Mutating a minibinder against a Natrinema cupin

The target is a cupin 2 conserved barrel domain protein from Natrinema, possibly just one domain of it. The binding site is a largely acidic patch of strands and loops, and the binder is a 75-residue miniprotein.

Target sequence: MTEPLLRRGADLEYETVDAADGLEKAVLLNDDHGAPTFAIRRFVLEPGAEVPKHTNDVEHEQYVLAGEYTVGLEDEEYEVEAGDSLLIPAGTVHWYRNESDRPGAFICAVPNGDDEIELLE

Starting binder: QLDVDADALSDEELEALMAIVQRAIRAAIRRRRRRVARGEGSNERSPYEKALYNLIRRLHRVERRRERERRQQQQ

Predicted complex (target, then binder):
Amino acid sequence: MTEPLLRRGADLEYETVDAADGLEKAVLLNDDHGAPTFAIRRFVLEPGAEVPKHTNDVEHEQYVLAGEYTVGLEDEEYEVEAGDSLLIPAGTVHWYRNESDRPGAFICAVPNGDDEIELLE
Amino acid sequence: QLDVDADALSDEELEALMAIVQRAIRAAIRRRRRRVARGEGSNERSPYEKALYNLIRRLHRVERRRERERRQQQQ
């Protein structure tokens, strides 16, 4: 598509991410919508969510929209909250855990193309 | 474990139950962390703690569905 596009939040379709517990994902905009360079996705970490250690083939830039949760980046752990930003370079081992009674949420930007996910156990 | 029909609750009842479950979750987390700090157990979540997460997730789904329905009715 070469035209401007508005997508309403009510039209978003969330899918459960099978590799995780309590992680939901919605694609906001990507190349299927005509975006040529990168995709934007929204994730929800339900209360108690656990996303296991993994890596990605591409970098991820994230902005925390809501809640408080833990992010593991290599050997370090960080508590994040709404307003925080993250850079996760390609190949960085990371994981998430929501140790709270409320949902967490973040926006994630990635380059267009295949994003190979490698689980580490 | 109590069987709860979340779809039968009024909005007010749903909000009240969610608040109770949220408090129980926080308490369960604190108890687990205290045990770990004292060296008296692992950081694994108990079946009770997991059940609380499953319950709050069900209650949140009902809340979100009701919010979507209200927005659609209001344009």
């Amino acid at each position: 598509m070469t035209e401007p596009l508005l997508r309403r939040g009510a039209d978003l379709e969330y899918e459960t991410v099978d590799a995780a517990d309590g992680l939901e994902k919605a694609v906001l905009l990507n190349d299927d919508h005509g975006a040529p360079t990168f995709a934007i996705r929204r994730f929800v970490l339900e209360p108690g969510a656990e996303v296991p250690k993994h890596t990605n083939d591409v970098e991820h830039e994230q902005y925390v929209l809501a809640g408080e949760y833990t992010v593991g980046l290599e050997d370090e752990e960080y508590e994040v909250e709404a307003g925080d930003s993250l850079l996760i370079p390609a190949g960085t081992v990371h994981w998430y855990r929501n140790e709270s009674d409320r949902p967490g949420a973040f926006i994630c930007a990635v380059p267009n193309g295949d994003d190979e996910i490698e689980l580490l156990e | 474990q109590l069987d709860v029909d979340a779809d039968a609750l009024s909005d007010e009842e749903l909000e009240a139950l969610m608040a109770i479950v949220q408090r129980a979750i926080r308490a369960a987390i604190r108890r687990r962390r205290r045990r770990v700090a004292r060296g008296e157990g692992s950081n694994e979540r108990s079946p009770y703690e997991k059940a609380l997460y499953n319950l709050i997730r069900r209650l949140h789904r009902v809340e979100r569905r009701r919010e979507r329905e209200r927005r659609q009715q209001q344009q």

The site takes in target residues D21 and G22, the stretch from E46 to E50, and the stretch from R97 to P103. The binder meets it with two helices and a loop. All structures and outcomes here come from modelling, and none has been checked by experiment. Each variant is compared with its parent, the best design up to that point.

1. R57N, in helix 2, comes out far behind in the prediction. The parent's R57 forms a salt bridge with target D21, rests against E46 and hydrogen bonds to the backbone of P47 and G48. Asparagine is neutral and probably too short to span these partners, and the model finds no reliable placement for the binder. R57 stays.

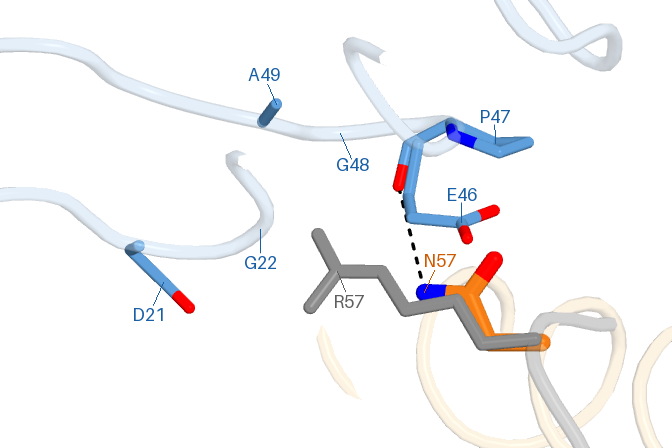
R57N near target D21, E46, P47 and G48, with the old side chain gray, the new one orange and target residues blue. Throughout, dashed lines are the polar contacts of just the one model drawn; the text counts only contacts that most of the models share.

2. H60Y, in helix 2, is favored by the calculation. Histidine lies against target P47 and P103; tyrosine keeps both and also reaches R102. Binder Y53 gains a hydrogen bond to the target's S100 backbone as well. Aromatic rings stack well on prolines, and the larger ring plausibly covers this surface better. This variant becomes the parent.

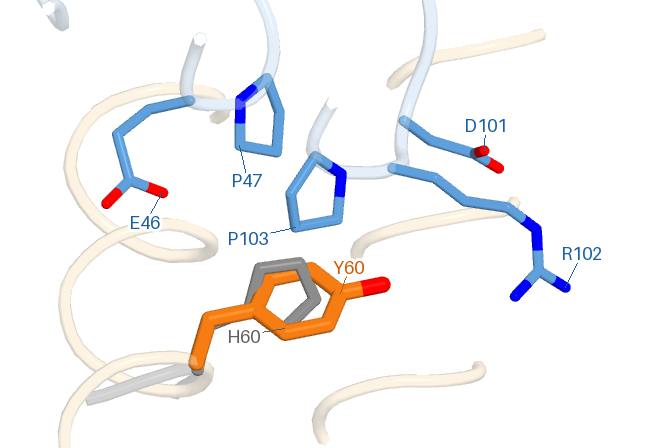
H60Y with target P47, R102 and P103.

3. R68W leaves computed binding about level. Arginine, late in helix 2, leans on target A10, outside the main site, while tryptophan only grazes it. The big ring seems to find little surface to bury, and the parent is kept.

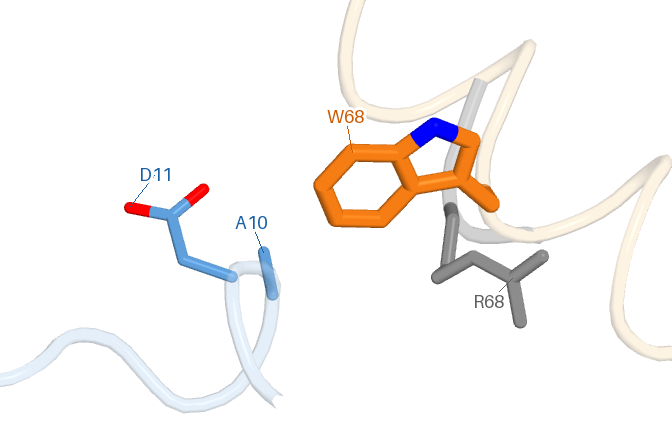
R68W with target A10 and D11.

4. With Y53I/R64E, both in helix 2, computed binding drops sharply. In the parent, Y53 covers target P47 and G48 and bonds to the S100 backbone, while R64 pairs with E46. The variant docks differently, with I53 against target E118 and L120, and E64 near the like-charged E121. Charge reversal beside E46 and loss of the ring could each be responsible, and neither mutation is kept.

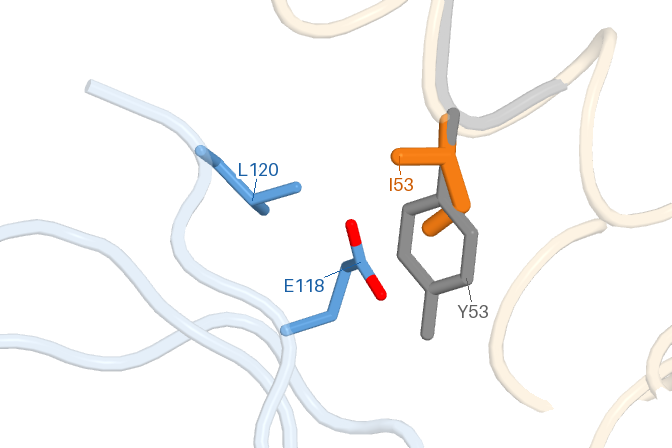
Y53I with target E118 and L120, the old binder laid onto the new pose.

5. The calculation strongly disfavors I56R. Isoleucine in helix 2 makes a nonpolar contact with target P47, and with arginine there the binder has no dependable pose. A long, charged side chain likely fits poorly against the proline, even on an acidic target. I56 is retained.

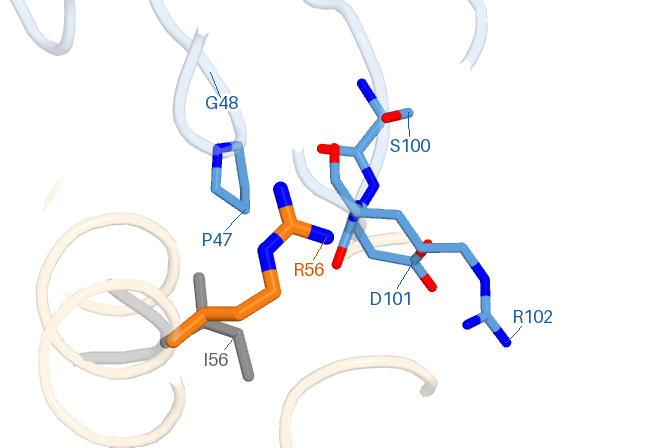
I56R, laid onto the earlier design's pose, with target P47, G48 and S100 to R102.

6. R68Y comes out roughly even in the prediction. Tyrosine sits against target A10, as arginine does. Together with the tryptophan variant, this suggests that the position contributes little, and the parent is unchanged.

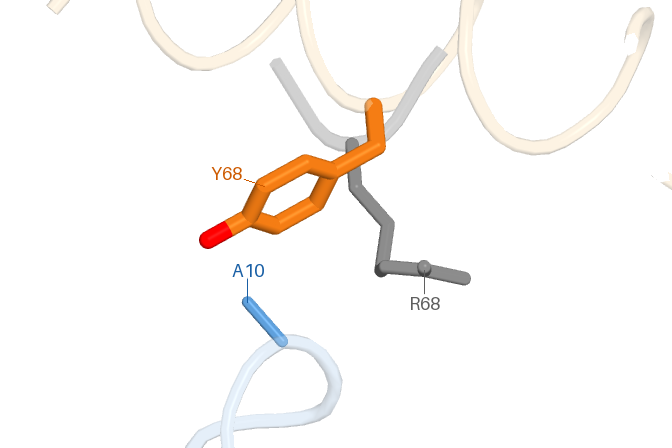
R68Y with target A10.

7. Q22N/Y53R falls far behind in the prediction. Q22, in helix 1, normally touches target D101, and Y53 lies over P47 and G48 with a bond to the S100 backbone. The model cannot settle on a pose for the variant. Putting a charge on the proline-glycine surface is a plausible cause, but the shorter side chain at 22 may also matter. Both mutations are dropped.

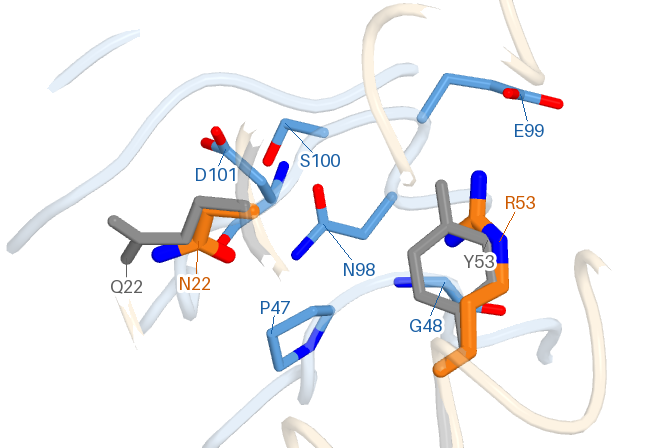
Y53R and Q22N, laid onto the earlier design's pose, with target P47, G48, S100 and D101.

8. For Y53L, computed binding is essentially unchanged. Leucine still covers target P47 and G48, although the hydrogen bond to S100 goes and the binder's loop residue R45 no longer rests on E50. Nonpolar packing thus appears able to stand in for tyrosine here. With no gain, Y53 remains.

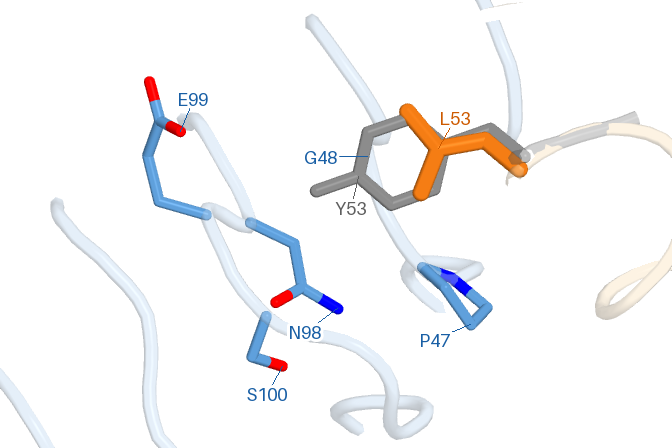
Y53L with target P47, G48 and S100.

9. Computed binding goes up with Q22R/R33K, both in helix 1. R22 keeps glutamine's contact with target D101 and extends to R102, despite their like charges. Position 33 only brushes E99, as either arginine or lysine. The visible change is at 22, where a long, positive side chain may suit the neighboring aspartate, but the two mutations are not tested separately. Both pass into the new parent.

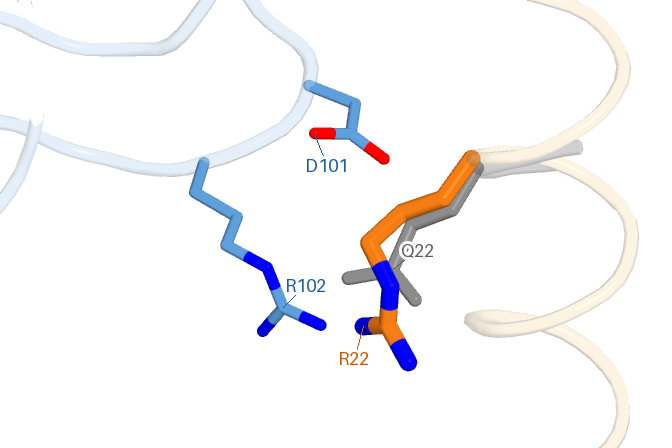
Q22R with target D101 and R102.

10. R22E is heavily disfavored by the calculation. Arginine lies along target D101 and R102, whereas the glutamate variant has no convincing pose. An acid might be expected to pair with R102, but repulsion from D101 and the generally acidic surface probably dominates. The parent keeps R22.

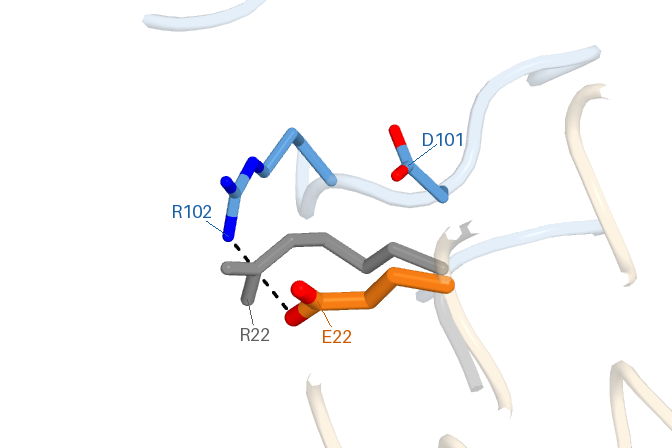
R22E with target D101 and R102.

11. Y53M comes out behind in the prediction. Methionine touches target P47 and G48 as tyrosine does. Elsewhere, binder R22 gains a salt bridge with D101, and R45 loses its packing against E50. Leucine loses that same packing without a penalty, so the contacts do not explain the decline. Tyrosine stays.

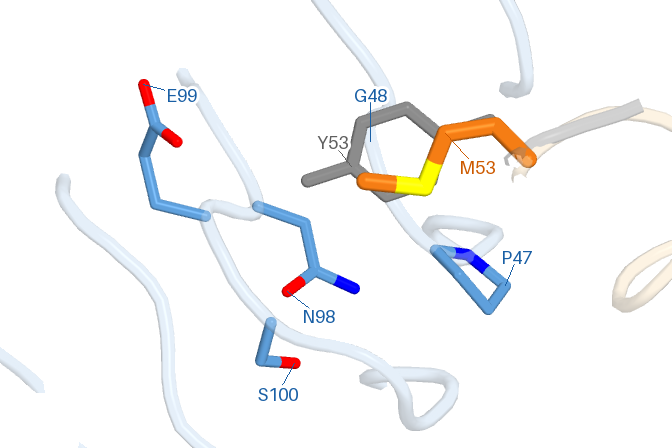
Y53M with target P47 and G48.

12. R57M sends computed binding steeply down. Methionine lies against target G22 and E46, but gives up arginine's salt bridge with D21, its contact with P47 and its bonds to the P47 and G48 backbone. A new salt bridge from binder R61 to target E24 does not compensate. Length without the charged, hydrogen-bonding tip seems insufficient, and the mutation is discarded.

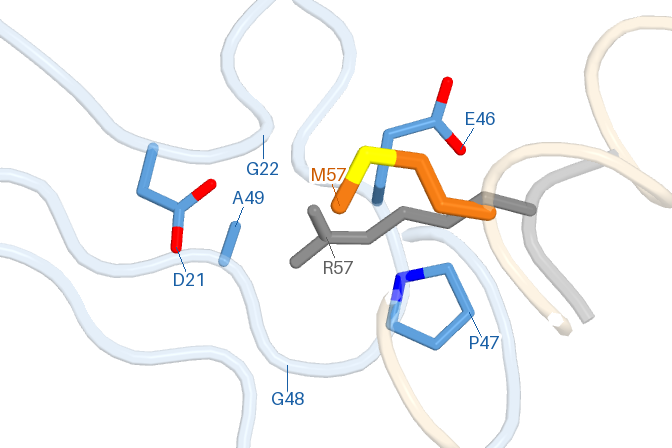
R57M with target D21, G22, E46, P47 and G48.

13. The calculation disfavors R22S. Serine touches target D101 and hydrogen bonds to it, but no longer reaches R102, and binder R26 loses its packing on D101. Arginine's reach and charge appear to be worth more than the new bond, so R22 is kept.

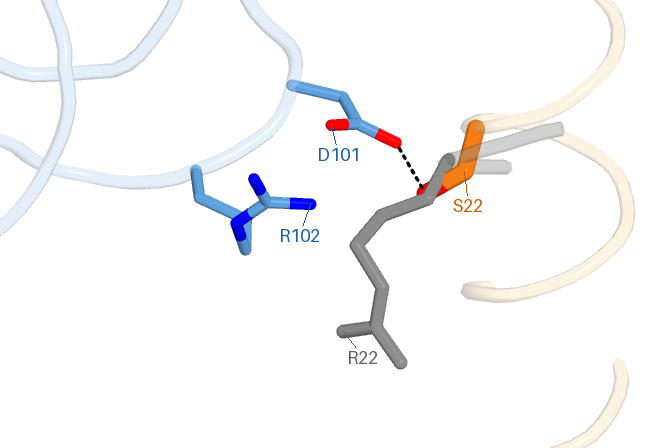
R22S with target D101 and R102.

14. R57H ends up far behind in the prediction. Histidine keeps contact with target E46 and a bond to the P47 backbone, but loses the links to D21 and G48. The binder shifts, and its Y60 loses both contact with R102 and a hydrogen bond to the D101 backbone. A short, mostly neutral ring apparently cannot hold helix 2 in place as arginine does. The parent stands.

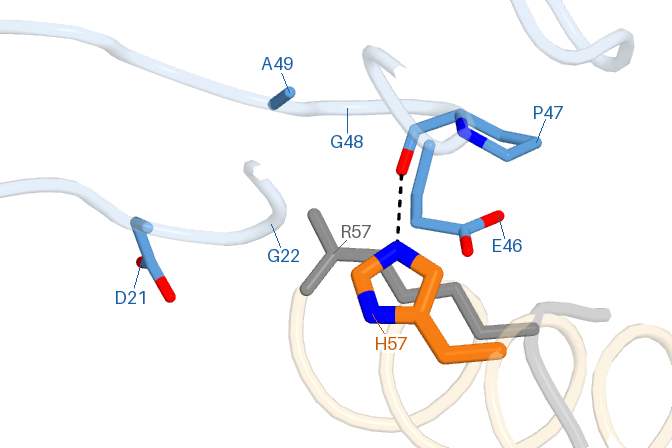
R57H with target D21, E46, P47 and G48.

15. Under R45S/R57H, computed binding falls a long way. The parent's R45 reaches from the loop to form salt bridges with target E50 and E99 and a hydrogen bond to the G48 backbone. With this arginine and R57 both replaced, the model cannot place the binder reliably. R57H is very costly alone, so the share due to R45S is unknown. Neither is carried forward.

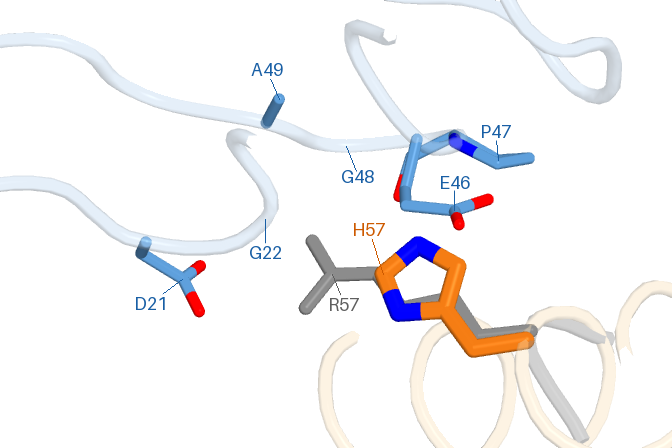
R57H, laid onto the earlier design's pose, with target D21, E46, P47 and G48.

16. I29V, in helix 1, comes out ahead in the prediction. Isoleucine skims target E99 and S100, and valine skims only E99. The larger changes are nearby: binder K33 gains a salt bridge with E99, and Y53 bonds to the E99 backbone. R45 gives up its bridge to E99, and binder E49 is no longer close to that like charge. The smaller side chain may let E99 settle among better partners. This variant becomes the parent.

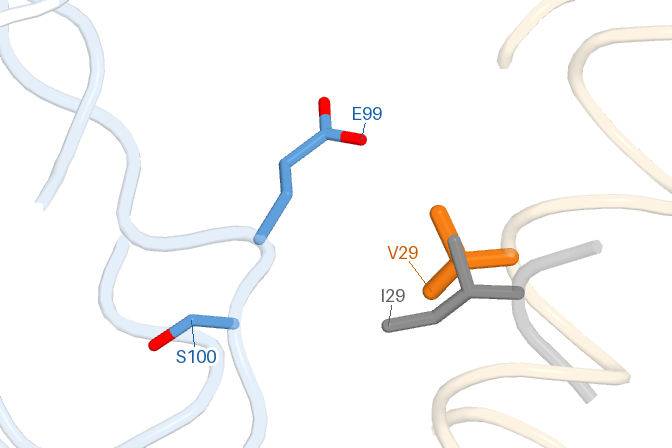
I29V with target E99 and S100.

The best design overall carries Q22R/I29V/R33K/H60Y. It comes out far ahead of the starting binder in the prediction, and its interface is modelled with confidence.

Final binder: QLDVDADALSDEELEALMAIVRRAIRAAVRRRKRRVARGEGSNERSPYEKALYNLIRRLYRVERRRERERRQQQQ

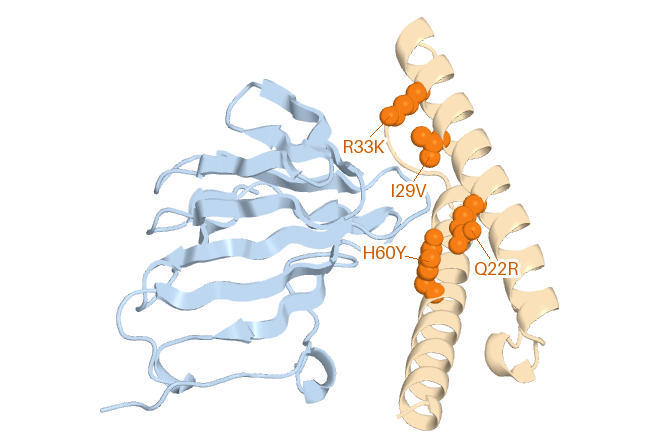
The whole final complex, with the target pale blue, the binder pale orange and the side chains that differ from the start as orange spheres.

The predictions favor a binder that covers the target's P47 and G48 with uncharged side chains and meets the surrounding acids with positive ones. On helix 2, position 57 wants arginine, which links target D21 to the P47 and G48 backbone; asparagine, methionine and histidine all fare far worse. Around P47, the calculation prefers tyrosine to histidine at 60, isoleucine to arginine at 56, and tyrosine or leucine to methionine at 53. Position 68 appears to matter little.

On helix 1, the predictions favor arginine at 22, beside target D101, and the smaller valine at 29, beside E99. Binder R26, R32, K33, R45 and R64 supply salt bridges to the acidic rim, and I25 rests on D101, though their individual worth is untested. The changes to avoid are an acid or a serine at 22, an arginine at 56 and any loss of R57, along with the paired mutations Y53I/R64E and Q22N/Y53R.